Substitutions in a minibinder against a Cellulophaga peptidase C39 domain-containing protein

The target was a peptidase C39 domain-containing protein from Cellulophaga, possibly a single domain of it: MYWLRYLFFLFSSTNQHGVHSPFVYTLVTKGLYKKDKYTSIKSLNTALKLLDYFKISEINLKDQNETFKALITEKFPNIGLDNNSESFIYLDNLSDKNVLFLKELERFNNDTLIYINNINKNYAHWQALITLEKIKVSIDTFHGGILFFRREQVKEHFKIRI

The starting minibinder had this sequence: PMTYEEFRAYLASPGGTAQLYAMLERLENGDKLKDFTADEKEILKAFFEHAMGISEEKLADVDLEELTATELKELYKRSQ

Predicted structure:
Amino acid sequence: MYWLRYLFFLFSSTNQHGVHSPFVYTLVTKGLYKKDKYTSIKSLNTALKLLDYFKISEINLKDQNETFKALITEKFPNIGLDNNSESFIYLDNLSDKNVLFLKELERFNNDTLIYINNINKNYAHWQALITLEKIKVSIDTFHGGILFFRREQVKEHFKIRI
Amino acid sequence: PMTYEEFRAYLASPGGTAQLYAMLERLENGDKLKDFTADEKEILKAFFEHAMGISEEKLADVDLEELTATELKELYKRSQ
């Protein structure tokens, strides 16, 4: 039950017209807003679109999600699951354990991205997390969040309607 | 009553967005307006007006202290 919190998200979010970063604008218009649908589960559909947009070849399923794992196998059969991969890291929630993992994370590349499911269930943790200096761009889509470390990017935090 | 500009300033302040999010969660979980502080009620009324389109005038027939999320949902539907 989250209808009031979802209305607040809608009130405070934007579409592509409120985005002035070329990196984020292209991701939104060519990735997140791509009409193809991989699944009816909004948060996992967003994660799958990221796999396609960034041409991800290996995923670190730091947290297990059997539905997401099955969808990867079906839709992107050439993607490898590798717990040591730094290209795409999946977290299923913002538990205290996962927040600590992200705070202590030192092994990542400029192109590393992190997808976090269920950020709406721990929004205070999301807000604390995006203040970390190493986090440059963050995208809040209500049910899921995307973190980028890209050092060339200005530190910016977006709420994007999807 | 809090203006739109004052409400946006509150949301931009340290902790403001997180505080509102938590108050909305409390309403969703069954708290009534009487369970909030005076400062929290002012913020919630601003959210009702500026985000939901429910001004205090539209609340005139409602026992505001006993307002529930269910009643708020019905008021929101009528204001659309």

All structures and effects on binding were predicted by computer, and none was measured.

1. The first variant combined E25N and A51E and was predicted to be very harmful. In the starting binder, E25 formed a salt bridge with the target's R5, and A51 lay against the target's F11. The variant gave no reliable complex. Removing a charge pair and placing a carboxylate beside an aromatic ring could each have been costly, but their effects could not be separated.

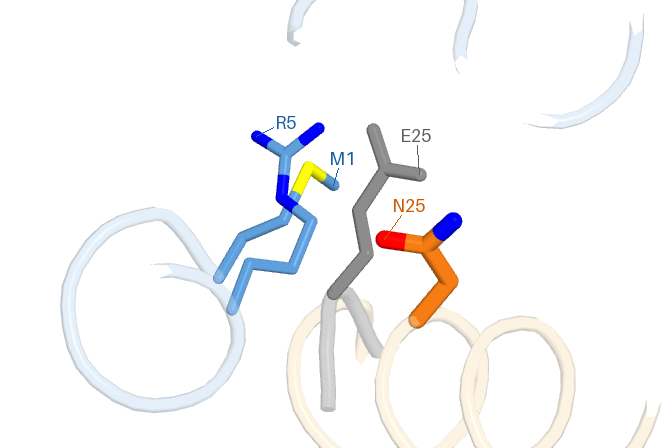
E25N near the target's M1 and R5, with the old side chain in gray, the new one in orange and target residues in blue. Here and below, any dashes link polar atoms that lie close in one sampled model; the description keeps to bonds found in a majority of the models.

2. With L11Y, in the binder's first helix, the design was predicted to bind more tightly. Leucine had reached only the target's F8, whereas tyrosine also met F11 and S12. The broader ring probably covered more of this aromatic face of the target helix. This variant became the parent sequence.

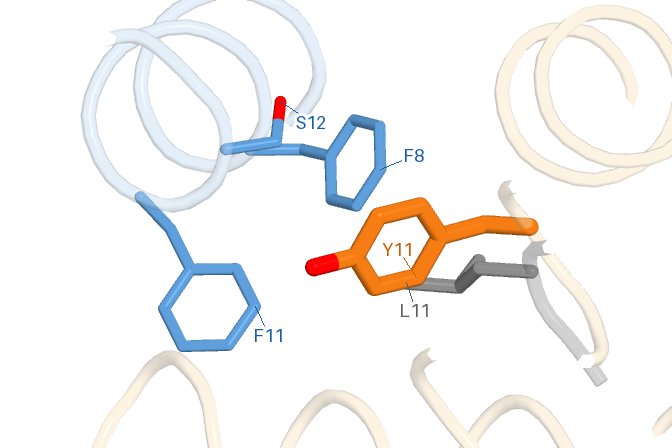
L11Y beside the target's F8, F11 and S12.

3. E28P with L72M was predicted to bind much more weakly. The binder's E28 had hydrogen-bonded to the target backbone at W3, L4 and R5 and paired with the charge of R5, while L72 touched the target's L4. No dependable pose emerged. Proline can make none of those polar contacts and tends to disrupt helices, so it was the likelier cause, though it was not tested alone.

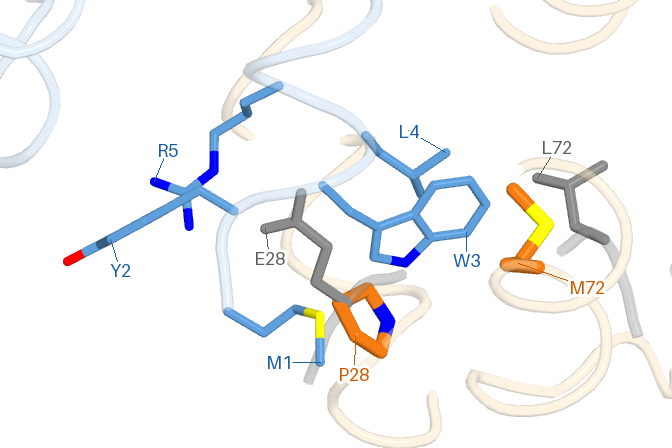
The E28P and L72M variant laid onto the parent's pose, with target residues M1 through R5.

4. Pairing F7V with L20I was predicted to be strongly harmful. The binder's F7 had rested on the target's F11, which valine only grazed. Isoleucine at 20 kept leucine's contact with the target's F8. The missing ring may have left a gap, and both new residues are beta-branched and less suited to helices. The parent sequence stayed.

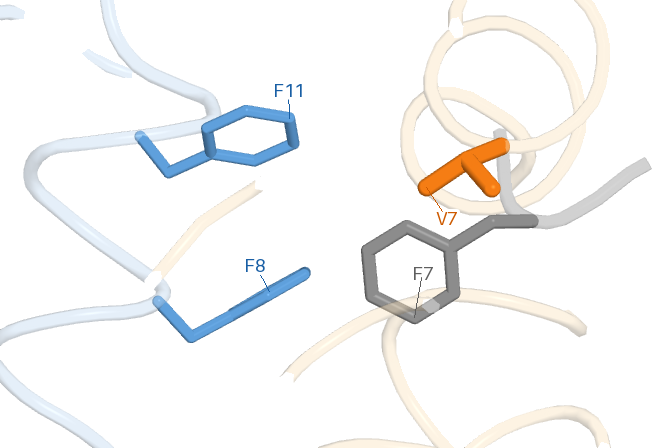
F7V with the target's F8 and F11.

5. E25I, in the binder's second helix, was predicted to be helpful. In the parent sequence, E25 still leaned on the target's R5 but no longer formed a salt bridge with it. Isoleucine kept that contact and perhaps suited the hydrocarbon stem of the arginine better, with the binder's E28 supplying the opposite charge. The substitution was carried forward.

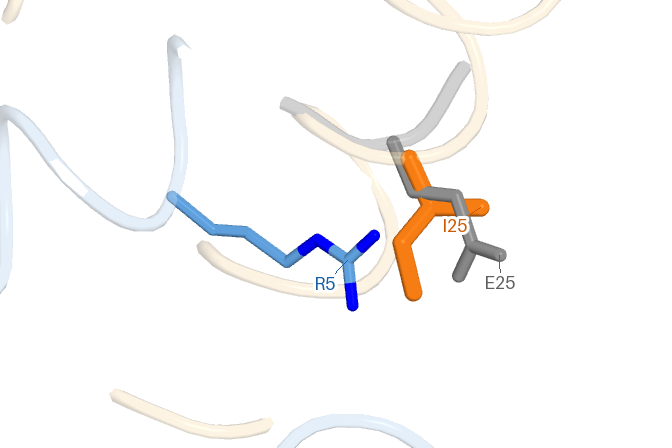
E25I next to the target's R5.

6. A variant carrying E42A and K45R was predicted to bind more tightly. Neither position, both in the binder's third helix, touched the target consistently before or after, so the contacts did not explain the gain. Both substitutions entered the parent sequence.

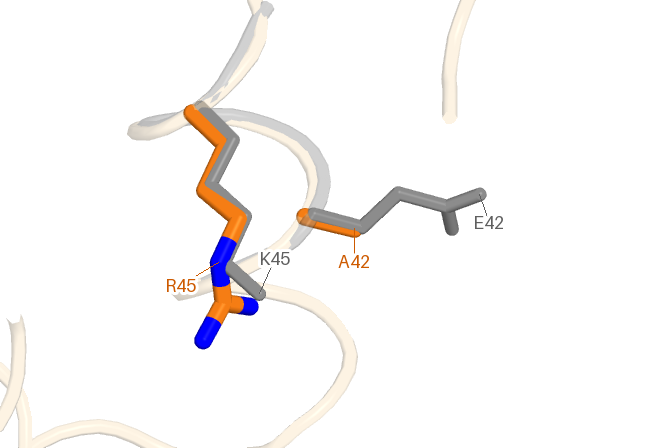
E42A and K45R, with no target residue near enough to draw.

7. L20M on its own was predicted to be harmful. Methionine met the target's F8, as leucine had. Elsewhere, the binder's T17 gained a hydrogen bond to the target's K159, but the binder's A18 left the target's Y123 and A124, and its F7 left the target's F8. These mixed shifts offered no clear explanation, and leucine remained in the parent sequence.

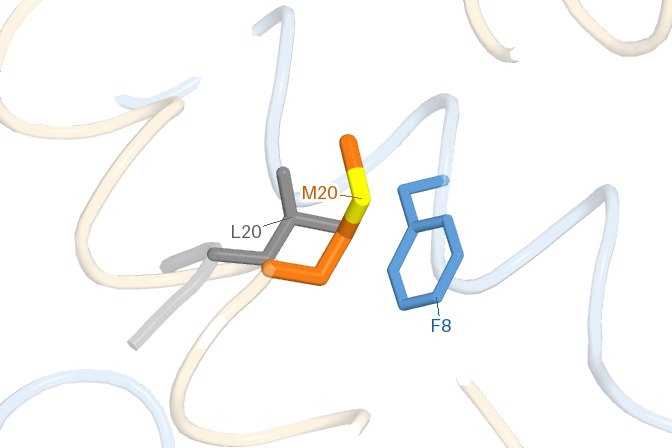
L20M against the target's F8.

8. Much weaker binding was predicted for A18Y. The binder's alanine had sat against the target's Y123 and A124, with a backbone hydrogen bond to Q127. Tyrosine retained only the contact with A124. The ring was probably too large for a spot where the two helices approached closely, and the variant was set aside.

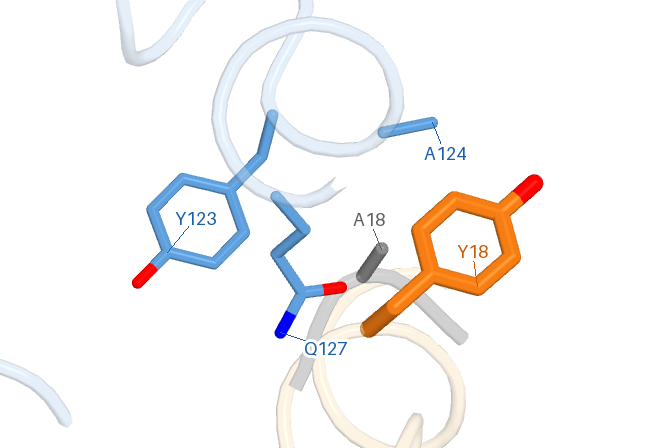
A18Y among the target's Y123, A124 and Q127.

9. Y11L and M52F together were predicted to be very harmful. The first undid the earlier change to tyrosine, removing a ring that lay on the target's F8 and F11. The second replaced a flexible methionine that fitted against the target's W3, L4 and L7. The variant could not be placed on the target with confidence. Because the starting binder had docked with leucine at 11, the rigid phenylalanine may have contributed.

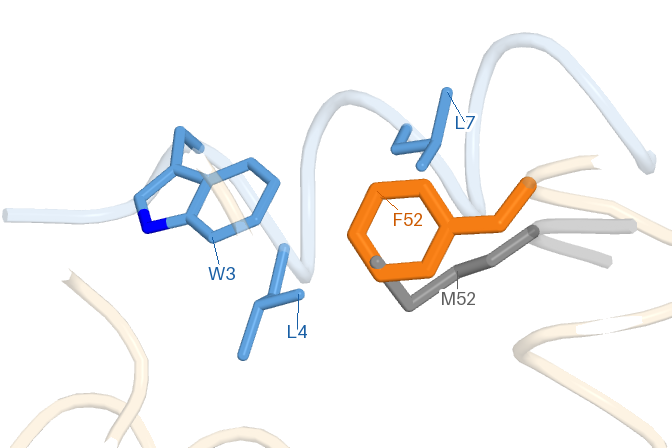
M52F with the target's W3, L4 and L7.

10. The combination of F7W and L20M was predicted to bind more tightly. Tryptophan touched the target's F11, where phenylalanine had touched both F8 and F11, and methionine stayed on F8. The binder's A18 lost its hydrogen bond to the target's Q127, but new contacts appeared around the turn between the first two helices. There, the backbone of the binder's A12 hydrogen-bonded to the target's K159, and P14 settled against the target's I130 and H157. L20M alone had been unfavorable in the same parent, so the gain apparently required tryptophan, whose bulk may have adjusted how the binder sat. Both substitutions were carried forward.

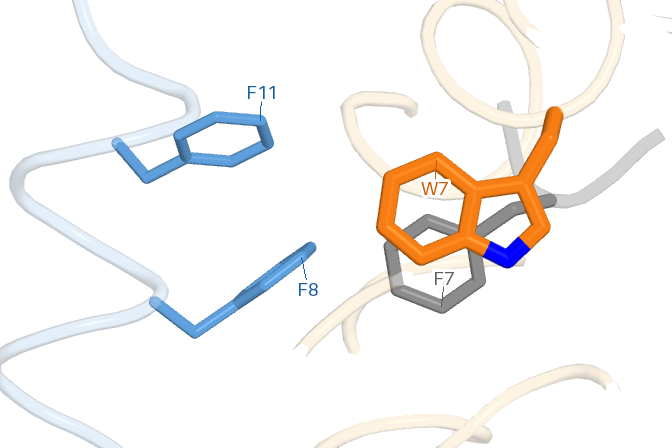
F7W near the target's F8 and F11.

11. For Y21I with E28L, the prediction was much weaker binding. The binder's Y21 had spanned the target's R5, F8, Y123 and F142, while E28 held the start of the target's first helix through hydrogen bonds and a salt bridge. No credible complex was found. Isoleucine lacks the reach of tyrosine and leucine lacks the carboxylate, so either could have been responsible. The parent sequence was kept.

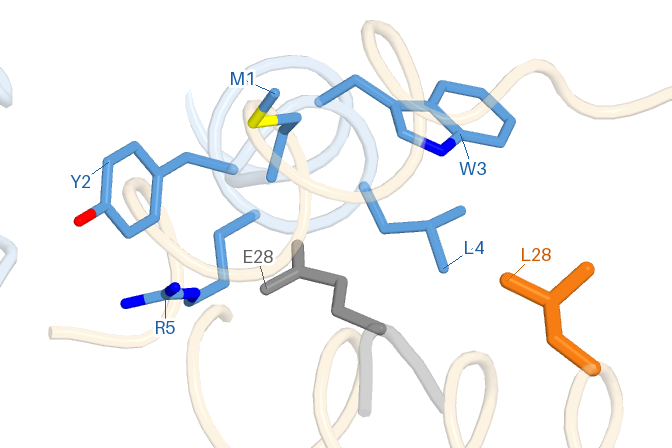
E28L, with the variant laid onto the parent's pose, beside target residues M1 through R5.

12. T17L with L27I was predicted to be markedly harmful. The binder's T17 had touched the target's Y123 and hydrogen-bonded to K159. Leucine, which has no hydroxyl, contacted the target's F8 instead, and the binder's A12 and P14 lost their hold as well. Position 27 stayed on the target's L4. This pointed toward position 17, although the pairing prevented a firm assignment, and neither substitution was retained.

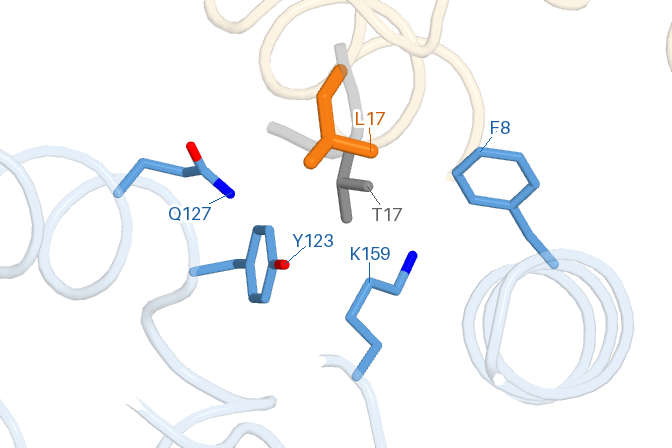
T17L with the target's F8, Y123, Q127 and K159.

13. The single substitution A12N was predicted to make the binder bind far more weakly. Alanine's backbone had hydrogen-bonded to the target's K159, but asparagine made no lasting contact, and the binder's P14 came away from the target's I130 and H157. Since the lost bond belonged to the backbone, the larger side chain probably acted by displacing this end of the helix. Alanine stayed.

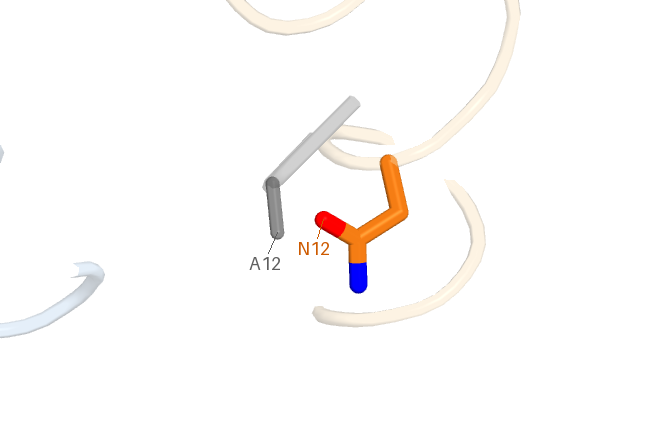
A12N, with the parent binder laid onto the new pose and no target residue within drawing range.

14. A12V combined with Y21R was predicted to be highly harmful. Valine added bulk where the binder's backbone met the target's K159. Arginine replaced the ring that had lain among the target's R5, F8, Y123 and F142, and it might have been repelled by R5. With no trustworthy pose, these remained conjectures, and the parent sequence stood.

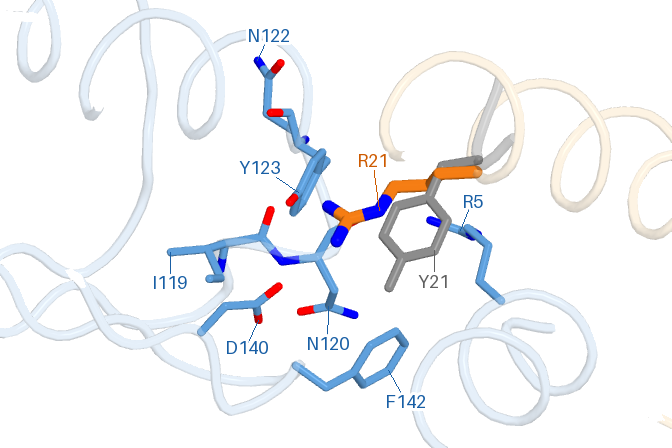
Y21R, with the variant laid onto the parent's pose, near target residues including R5, Y123, D140 and F142.

15. The variant with Y21I and H50E was predicted to bind much more weakly. Isoleucine still touched the target's R5, F8 and Y123 but fell short of F142, and glutamate only brushed the target's F11, on which histidine had rested. The binder's A12 and A18 also lost contacts, while its R8 came close to the target's like-charged R161. Losing either ring may have unsettled the interface, and the variant was dropped.

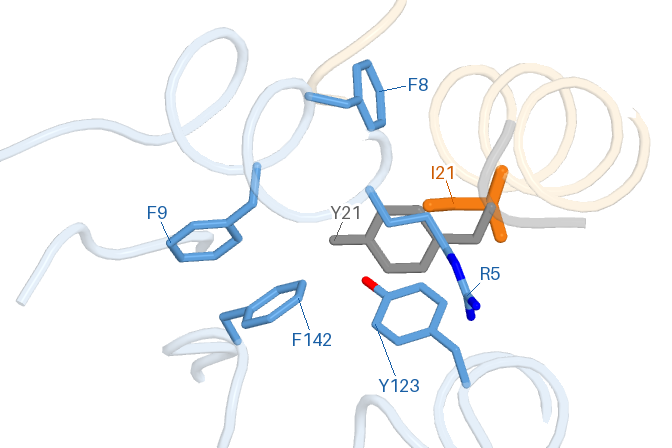
Y21I among the target's R5, F8, F9, Y123 and F142.

16. A12L was predicted to be very harmful. Leucine made no persistent contact, alanine's backbone bond to the target's K159 disappeared, and the binder's P14 left the target's I130 and H157. A polar and a nonpolar replacement had thus fared alike, suggesting that size mattered more here than polarity.

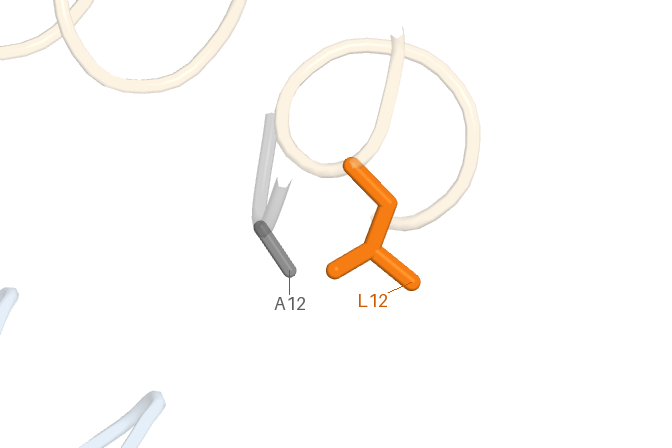
A12L, with the parent binder laid onto the new pose and no target residue close enough to show.

The best design was variant 10, which carried F7W, L11Y, L20M, E25I, E42A and K45R. It had a confidently modelled interface and was predicted to bind much more tightly than the starting binder.

Its sequence was: PMTYEEWRAYYASPGGTAQMYAMLIRLENGDKLKDFTADEKAILRAFFEHAMGISEEKLADVDLEELTATELKELYKRSQ

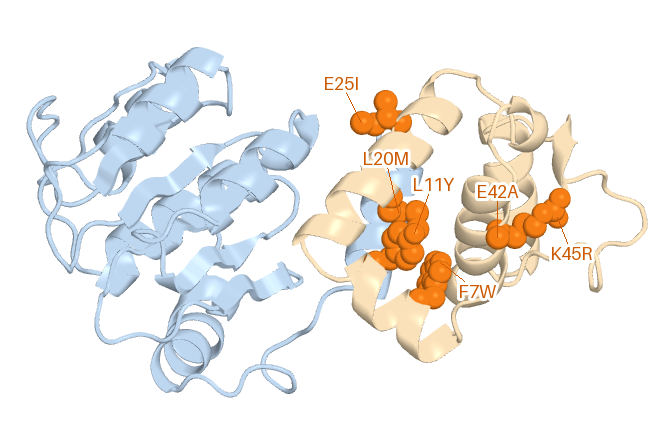
The whole final complex, with the target in pale blue, the binder in pale orange and side chains that differ from the start as orange spheres.

Overall, the predictions favored broad nonpolar coverage of the target's W3, L4, L7, F8 and F11. On the binder, that meant large aromatic residues at 7 and 11, supported by Y4, L24, L27, F47, A51 and M52, with methionine at 20 favored only alongside W7. Around the target's R5, they favored isoleucine at binder position 25, tyrosine at 21 reaching across to the target's Y123 and F142, and glutamate at 28 for the salt bridge and backbone hydrogen bonds. Near the target's Y123, Q127, I130, H157 and K159, the preferred binder residues were compact: A12, P14, T17 with its hydroxyl, and A18.

The clearest thing to avoid was added bulk at binder positions 12 and 18. The predictions also disfavored variants that replaced Y21, E28 or T17, shrank residue 7, stiffened residue 52, or put glutamate at 50 or 51 beside the target's F11, although each of those changes was seen only together with another substitution.